# Shaping a helical minibinder against the pyrophosphatase PpaX

Target, pyrophosphatase PpaX: MSDLRLVIFDVDGTLVDSQAEIVAAMTAAFAAEALVLPDRQRLLSIVGLSLDVAMARLCPDEPPDRHPRLVQAYKDAYMDLRGADGKGELSPLYPGARAALDALAGQDNTLLAVATGKSRRGLDKILERHGLRGMFHSEQVADDHPSKPNPSMILTALNETGTDARAAVMIGDTTFDMDMGRAAGVRTIGVAWGYHDADSLRPDLLIDDFADLLPAIDQLTGSRP

Starting minibinder, 63 residues: MYTKEERKELLVIVVPLLLNRFVRKVKEKKKEKGEDFTEEDFEEIAEETIKLIKKAAKDLGLD

Modelled complex:
């Protein structure tokens, strides 16, 4: 009997390139609140955090009551974007992501999960857009958890799938993902193509291309196809 | 760093968001004021929206 393993993915900056969508919604929100838009690097630096935490980090000198208004303005803009982009053109999958997911889904000993800063509605829309509904055995969203890097999402995914932390790996592009994985006691794979600087991630393994993902998982879990 | 063409593409995405906000603001003001809703109320919201579009363009580096 093969030992089960769990492969846990972040979404934004790992599976989907959501830069244009995030920057557009932030541009609309900061304009509506008469605030100076942070540069692209700062905007992408907070992706993966809960919106309230993200806005507090982006605007630390603003009064605390400004942050909820900015969160609401962003949500309004983001919802309008999701309604207009039925084919996922603003948030395409990264090259090789679909092939890697399909290959993993074809393995009898491999379970898949998501741990994302997206809401349930946001995740459902992305999965629908890319034909990925039903692929993940566990889907953990921001609505149900403290913000990353709290390990809650991963711990819940382990419990729901009945997998041992030593047979699980968290795949992500931010220090929030890496810290979350370590706090949960799972192995970490960092991806170099996402929103945080690859040099800052300090994962158990770093990969440059989805083509390297399956070998990296095999190395860290000790499992074979 | 975005190219100028990428910044234009972003503005094309942002403008509809601000126009949807305009529609929401008009509907909210009509609901709030009912029969007291005026042409001046409408013009005020429209002028705000134009200012937001100009700000977005500036923030994206297109001015």
């Amino acid at each position: 009997m093969s030992d089960l393993r769990l492969v846990i993915f972040d979404v934004d900056g790992t599976l989907v390139d959501s830069q244009a969508e995030i920057v557009a919604a932030m541009t609309a929100a900061f304009a509506a609140e008469a605030l100076v838009l942070p540069d692209r690097q700062r905007l992408l630096s907070i992706v993966g955090l809960s919106l309230d935490v993200a806005m507090a980090r982006l605007c630390p000198d603003e009064p605390p009551d400004r942050h909820p208004r900015l969160v609401q303005a962003y949500k309004d803009a983001y919802m309008d974007l999701r309604g207009a982009d039925g084919k996922g053109e603003l948030s395409p999958l990264y090259p090789g992501a679909r092939a890697a997911l399909d290959a993993l889904a074809g393995q009898d000993n491999t379970l898949l999960a998501v741990a994302t800063g997206k809401s349930r509605r946001g995740l459902d829309k992305i999965l629908e857009r890319h034909g990925l509904r039903g692929m993940f055995h566990s889907e953990q969203v921001a609505d149900d958890h403290p913000s990353k890097p709290n390990p809650s999402m991963i711990l819940t995914a382990l419990n729901e799938t009945g997998t041992d932390a030593r047979a699980a790996v968290m795949i992500g592009d931010t220090t929030f993902d890496m810290d979350m994985g370590r706090a949960a006691g799972v192995r970490t794979i960092g991806v170099a193509w996402g929103y945080h600087d690859a040099d800052s991630l300090r994962p158990d393994l770093l990969i440059d291309d989805f083509a390297d993902l399956l070998p990296a998982i095999d190395q860290l879990t000790g499992s074979r196809p | 760093m975005y190219t100028k063409e990428e910044r234009k593409e972003l503005l094309v995405i942002v403008v509809p968001l601000l126009l949807n906000r305009f529609v929401r603001k008009v509907k909210e003001k009509k609901k709030e004021k009912g029969e007291d809703f005026t042409e001046e109320d409408f013009e005020e919201i429209a002028e705000e929206t134009i200012k937001l579009i100009k700000k977005a363009a500036k923030d994206l580096g297109l001015d």

The site centred on an alanine-rich target helix running from Gln19 to Ala32, with Val23 and Thr27 among its larger residues. On one side lay the loop from Ala34 to Leu37, followed by Arg40. On the other lay Asp76, Ala77 and Asp80, with Leu81, Ala84 and Leu90 beyond them.

The binder laid Leu10, Ile13, Val14, Leu17 and Leu18 of its first helix along this surface, while its second helix reached toward the target's Leu37 loop. All structures and binding changes described here were computed, not measured. Each mutant was compared with the parent sequence, meaning the best design up to that point, and every replacement was in the binder.

## 1. Arg24Phe/Leu52Tyr/Asp59Leu

Arg24Phe/Leu52Tyr/Asp59Leu ranked far lower than the starting sequence and was dropped. In the parent, Arg24 had formed a salt bridge with target Asp80, Leu52 had rested on target Ala32, and Asp59 had lain against target Leu37. The mutant could not be placed reliably on the target, so its contacts were unknown. Phenylalanine cannot form a salt bridge, but the other replacements may also have contributed.

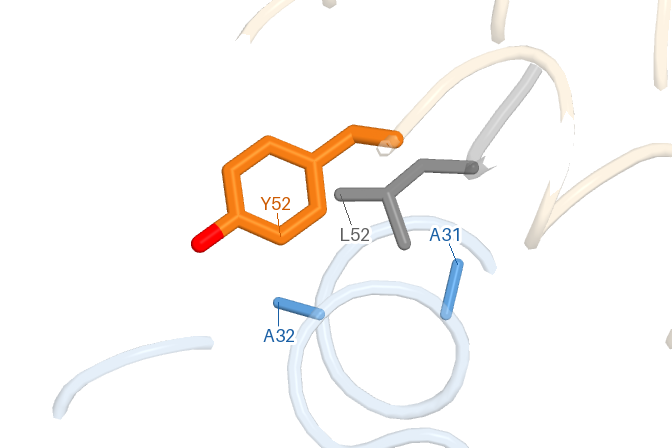
Leu52Tyr near target Ala31 and Ala32, with the old side chain in gray, the new one in orange and target residues in blue. Here and below, any dashes link polar atoms that lie close in one sampled model; the text counts only contacts that most of the models share.

## 2. Arg24Gln

Arg24Gln was predicted to diminish binding and was not kept. The arginine, on the first helix, had touched target Asp76 and paired with Asp80, whereas glutamine made no consistent contact. Binder Leu17 also lost touch with target Ala24. Glutamine is polar but shorter and neutral, which suggested that this acidic patch called for a long, positively charged side chain.

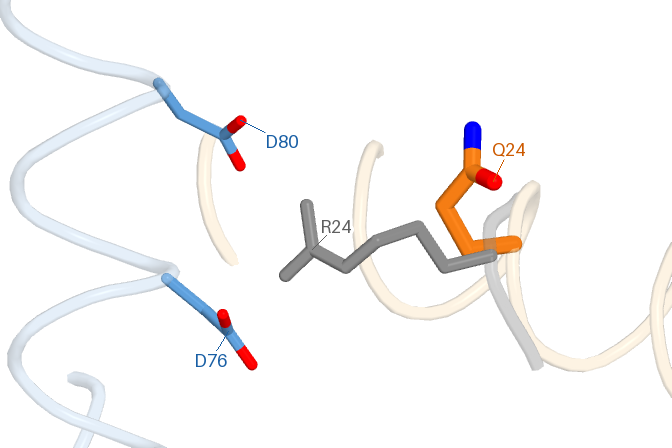
Arg24Gln beside target Asp76 and Asp80.

## 3. Pro16Ile

Pro16Ile was predicted to boost binding and became the parent sequence. The proline had made no lasting contact, but isoleucine reached target Ala84. Binder Asn20 gained a hydrogen bond to the backbone of target Asp80, and binder Leu52 picked up target Ala31. Meanwhile, binder Val14 and Leu18 let go of target Ala28, and binder Leu17 of target Ala24.

Proline lacks the amide hydrogen needed for regular helical bonding. Removing it may have let the first helix settle differently, in addition to supplying a new hydrophobic contact.

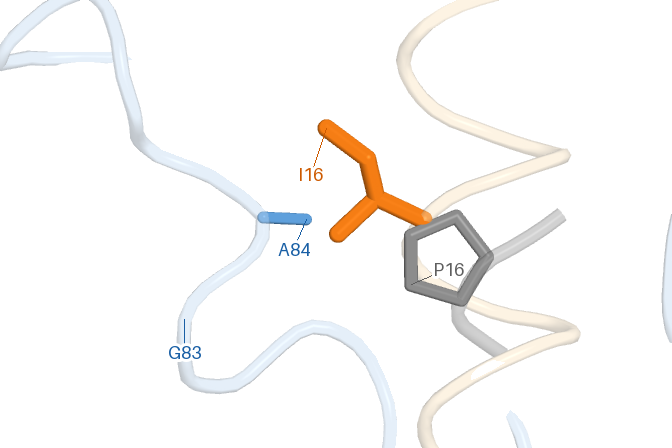
Pro16Ile near target Gly83 and Ala84.

## 4. Ala56Glu

With Ala56Glu the design ranked far lower, and the parent stood. The alanine, on the second helix, had only grazed target Thr27, and the mutant yielded no trustworthy model of the complex. A lightly touching alanine can still occupy a tight space. Glutamate probably brought too much bulk, or an unpartnered charge, against this largely nonpolar surface.

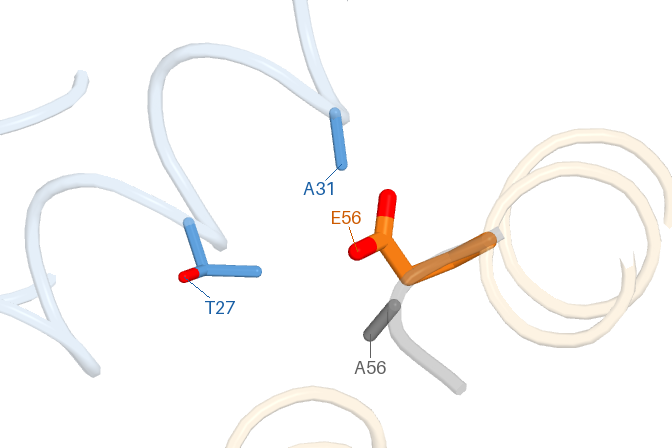
Ala56Glu near target Thr27 and Ala31.

## 5. Leu10Ile

Leu10Ile left predicted binding essentially unchanged and was not adopted. Leucine had covered target Ala20 and Val23, while isoleucine kept only Val23. The isomers have the same size and similar hydrophobicity, and in this background either seemed adequate.

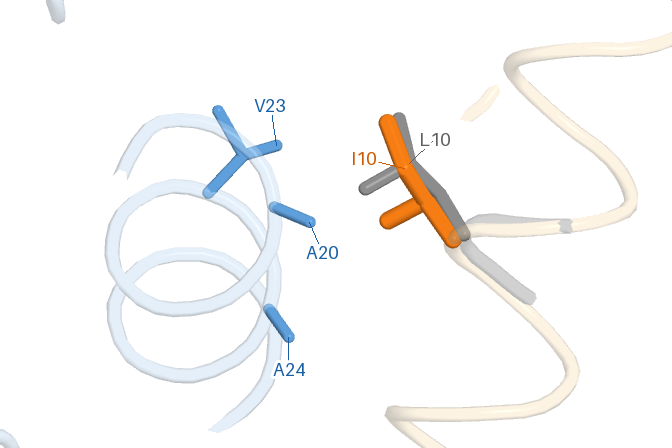
Leu10Ile against target Ala20, Val23 and Ala24.

## 6. Tyr2Phe/Leu10Ile/Leu17Ile

Tyr2Phe/Leu10Ile/Leu17Ile ranked higher and took over as the parent sequence. Phe2, in the binder's N-terminal loop, kept the tyrosine's contacts with target Val23 and Arg40 and added Gln19. Ile10 now spanned target Ala20, Val23 and Ala24. At position 17, isoleucine retained target Ala77 and Leu81, trading Ala28 and Asp80 for Ala24. The unchanged binder Ile13 also reached target Ala20 and Leu81.

The first helix appeared to fit the alanine-rich surface more closely. Since Leu10Ile alone had been neutral, the gain presumably needed at least one of the other replacements, though their shares could not be separated.

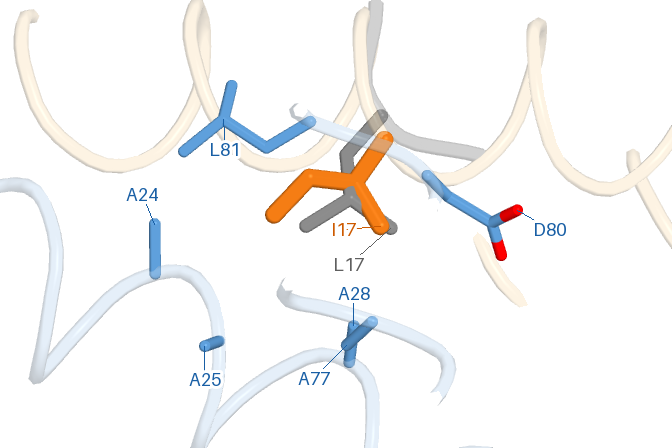
Leu17Ile among target Ala24, Ala25, Ala28, Ala77, Asp80 and Leu81.

## 7. Val14Ala/Asn20Gly

A further boost in binding was predicted for Val14Ala/Asn20Gly, which became the new parent. Ala14 preserved the valine's contacts with target Ala24 and Thr27. Gly20 gave up the asparagine's hydrogen bond to the backbone of target Asp80 and hardly met that residue. Nearby, binder Ile16 gained target Leu81, and binder Ile17 extended to target Ala25 and Ala28.

Both replacements removed bulk, which may have let the helix sit closer and bury its isoleucines more fully. Neither was tested alone, but the hydrogen bond was evidently dispensable in this combination.

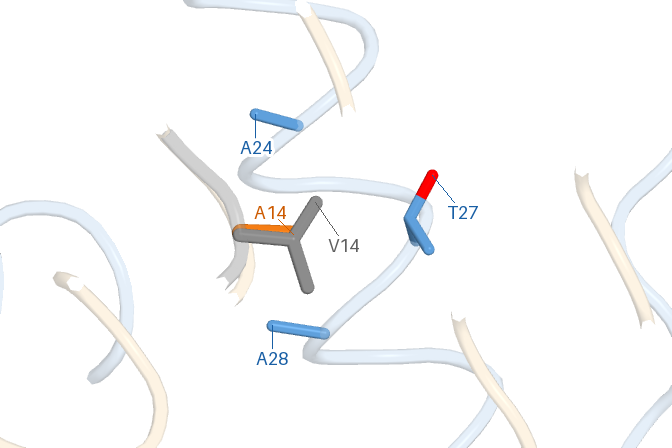
Val14Ala facing target Ala24, Thr27 and Ala28.

## 8. Phe2Leu/Arg24Tyr

Phe2Leu/Arg24Tyr was predicted to diminish binding sharply and was discarded. Leu2 held on to target Arg40 but lost the ring's contacts with Gln19 and Val23. Arg24 had by now been bridging both target Asp76 and Asp80, and tyrosine engaged neither. Binder Glu6, Glu9 and Ile16 also lost their respective contacts with target Gln19, Ala20 and Leu81.

Both ends of the contact strip thus loosened. The result agreed with the cost of Arg24Gln, although the smaller side chain at position 2 may have added to it.

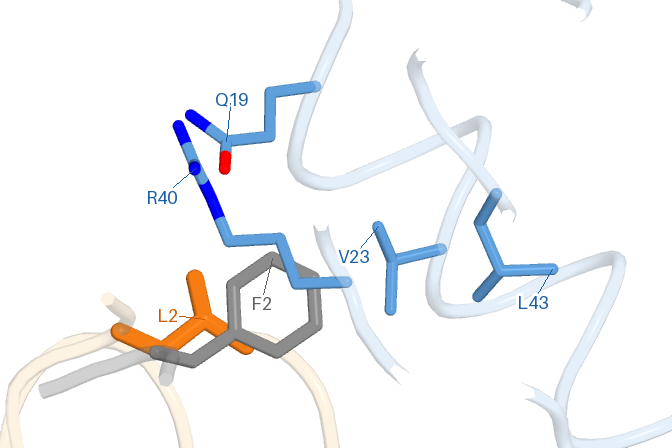
Phe2Leu near target Gln19, Val23, Arg40 and Leu43.

## 9. Arg21Leu/Leu52Val

Arg21Leu/Leu52Val fell far below the parent in rank and was set aside. Arg21 had only brushed target Ala32 and Asp80, while Leu52 had covered target Ala31 and Ala32. No dependable binding mode emerged for the mutant. Valine may have been too short to fill the leucine's place, or the arginine's charge may have mattered near the target's aspartates. The contacts did not settle the question.

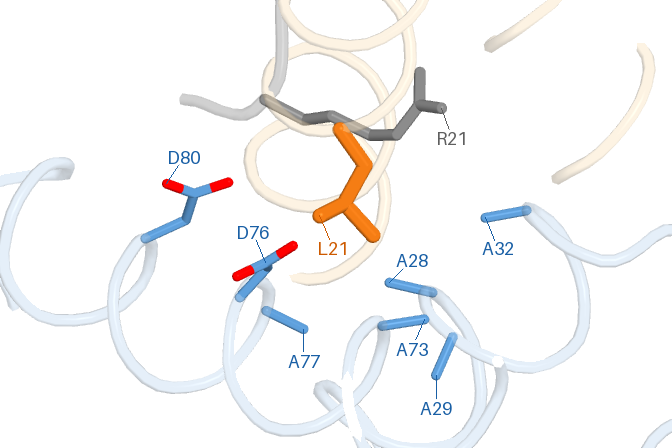
Arg21Leu with target Ala28, Ala32, Asp76, Ala77 and Asp80 among its surroundings.

## 10. Glu6Arg/Ile10Leu/Leu18Trp

For Glu6Arg/Ile10Leu/Leu18Trp, predicted binding diminished greatly, and the parent was retained. Glu6 had hydrogen-bonded to target Gln19, Ile10 had covered target Ala20, Val23 and Ala24, and Leu18 had met target Ala28. The mutant's position on the target was too uncertain to interpret. Leucine had served at position 10 earlier, so the charge reversal and the bulky tryptophan were the likelier culprits.

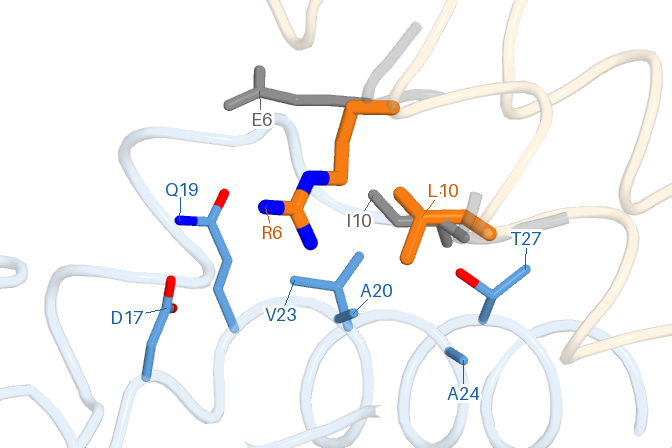
Ile10Leu and Glu6Arg near target Asp17, Gln19, Ala20, Val23, Ala24 and Thr27.

## 11. Glu9Met/Ile16Tyr/Ala56Met

Glu9Met/Ile16Tyr/Ala56Met ranked much lower and went no further. Met9 kept only a trace of the glutamate's contact with target Ala20. Tyr16 merely skimmed target Asp80 and Leu81, where isoleucine had rested against Leu81. Met56 pressed onto target Thr27 and Ala28, while binder Ala14, Leu18 and Leu52 lost target Thr27, Ala28 and Ala32, respectively.

One reading was that methionine wedged the surfaces apart, making its own contacts at its neighbours' expense. The other replacements could not be cleared, however.

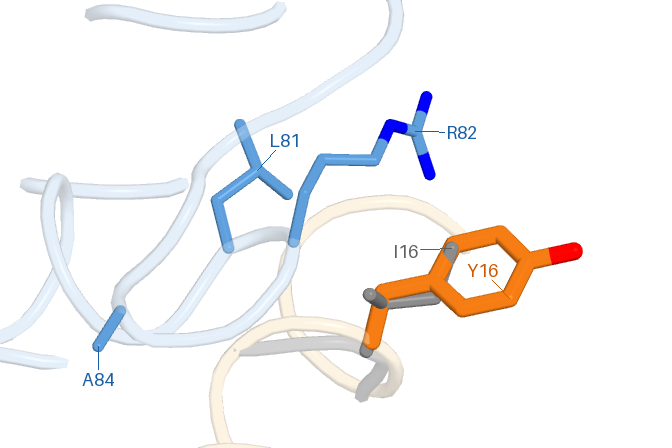
Ile16Tyr near target Leu81, Arg82 and Ala84.

## 12. Asp59Gly

Asp59Gly ranked level with the parent and was not carried forward. Glycine lost most of the aspartate's contact with target Leu37, but binder Leu60 took up that residue. Binder Leu52 slipped off target Ala32, and binder Lys55 off target Ala31 and Ala34. The second helix seemed able to rearrange at little net cost, with no strict need for the carboxylate.

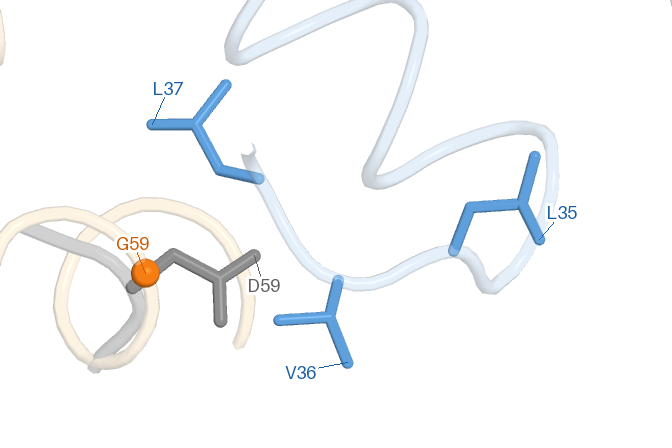
Asp59Gly beside target Leu35, Val36 and Leu37.

## 13. Ile13Leu/Ala56Phe/Asp59Val

A steep drop in predicted binding followed Ile13Leu/Ala56Phe/Asp59Val, so the parent stayed. Ile13 had nestled among target Ala20, Ala24, Leu81 and Leu90, with Ala56 close to target Thr27 and Asp59 against target Leu37. The mutant had no well-defined placement. Phenylalanine fitted the pattern of poorly tolerated bulk at position 56, though reshaping residue 13 or 59 could also have hurt.

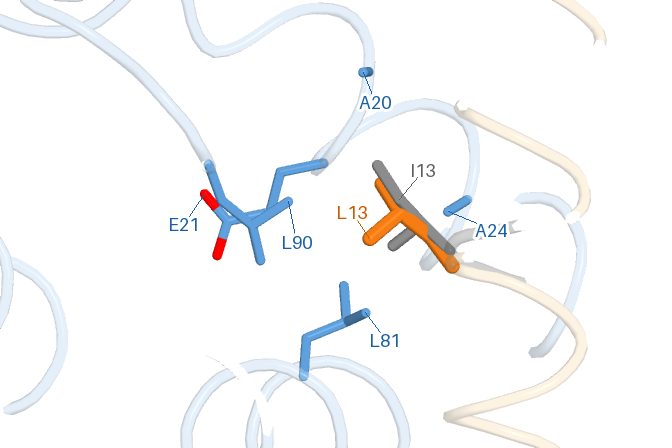
Ile13Leu among target Ala20, Glu21, Ala24, Leu81 and Leu90.

## 14. Ile16Trp

Ile16Trp made no appreciable difference to predicted binding, and isoleucine was kept. The indole touched target Ala84 in place of Leu81. This position at the edge of the interface apparently had room for a large ring but gained nothing from it. Size alone was therefore an unlikely explanation for the poor showing of the mutant containing Tyr16.

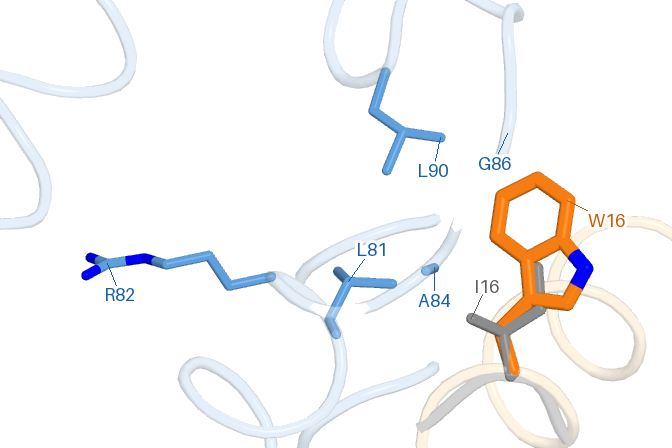
Ile16Trp near target Leu81, Arg82, Ala84, Gly86 and Leu90.

## 15. Ala56Gly

The ranking held steady with Ala56Gly, leaving the parent in place. Like alanine, glycine made only glancing contact with target Thr27. Binder Asp59 gained a hydrogen bond to the backbone of target Leu37, and binder Leu60 also reached that residue, without net benefit. Set against the larger side chains tried here, this suggested that position 56 mainly needed to stay small.

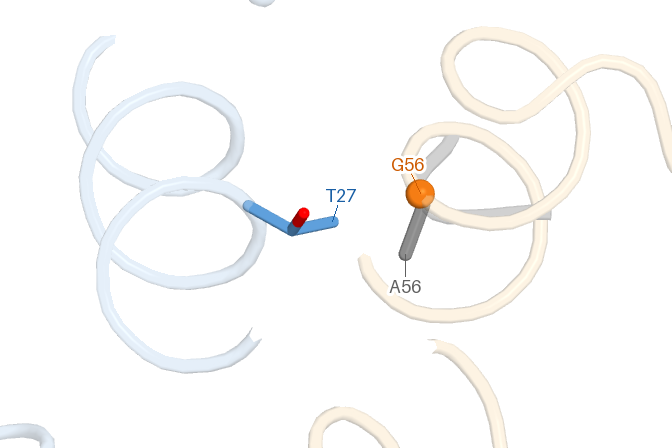
Ala56Gly opposite target Thr27.

## 16. Ile10Arg/Asp59Glu

Ile10Arg/Asp59Glu was predicted to diminish binding severely and was rejected. Arg10 still touched target Ala20 and Val23 but lost Ala24. It hydrogen-bonded to target Gln19, which binder Phe2 and Glu6 both released. Glu59 added target Val36 to the existing Leu37 contact and hydrogen-bonded to the Leu37 backbone.

The new hydrogen bonds did not rescue the mutant. A charged residue in the hydrophobic strip, displacing the partners of Gln19, was a plausible cause, although Asp59Glu was never tested separately.

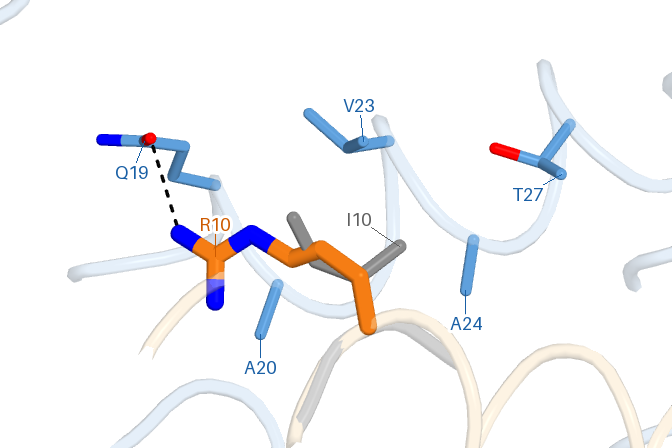
Ile10Arg near target Gln19, Ala20, Val23, Ala24 and Thr27.

## The resulting design and what PpaX asks of a binder

The best design was mutant 7, carrying Tyr2Phe/Leu10Ile/Val14Ala/Pro16Ile/Leu17Ile/Asn20Gly relative to the start. It ranked far higher than the starting sequence, and its interface was modelled with confidence.

Final sequence: MFTKEERKEILVIAVIILLGRFVRKVKEKKKEKGEDFTEEDFEEIAEETIKLIKKAAKDLGLD

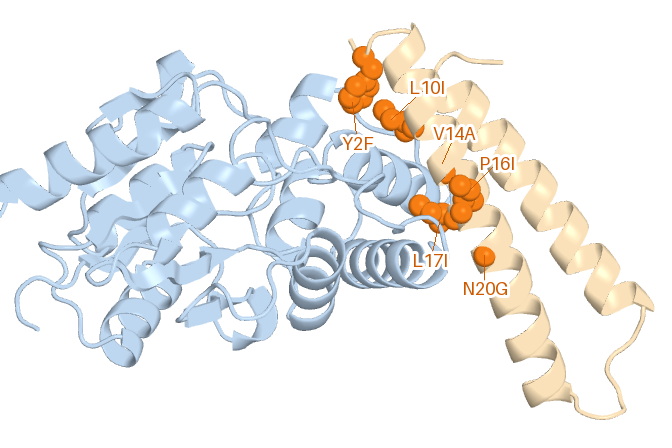
The whole final complex, with the target in pale blue, the binder in pale orange and the side chains that differ from the start as orange spheres.

The predictions favored a close, aliphatic fit to the target's alanine-rich helix and neighbouring Leu81. Binder Ile10, Ile13 and Ile17 carried that contact, supported by Leu18 and by small residues at 14 and 20, which were adopted as a pair. Position 16 did better with isoleucine than with proline and accepted tryptophan equally well.

At one end of this strip, the favored design used Phe2 against target Gln19, Val23 and Arg40, with Glu6 hydrogen-bonded to Gln19. At the other, it used Arg24 to pair with target Asp76 and Asp80. On the second helix, it kept Leu52 over target Ala31 and Ala32, and Lys55 bonded to the backbone of target Leu35. Position 56 suited alanine or glycine, and position 59 tolerated losing its side chain.

The clearest things to avoid were removing the charge at binder position 24 and placing anything larger than alanine at 56. Arginine at 10 and tryptophan at 18 were also suspect, though seen only in combinations. Extra hydrogen bonds or contacts did not by themselves raise the ranking, and the predictions favored side chains that let the whole binder lie close to the target.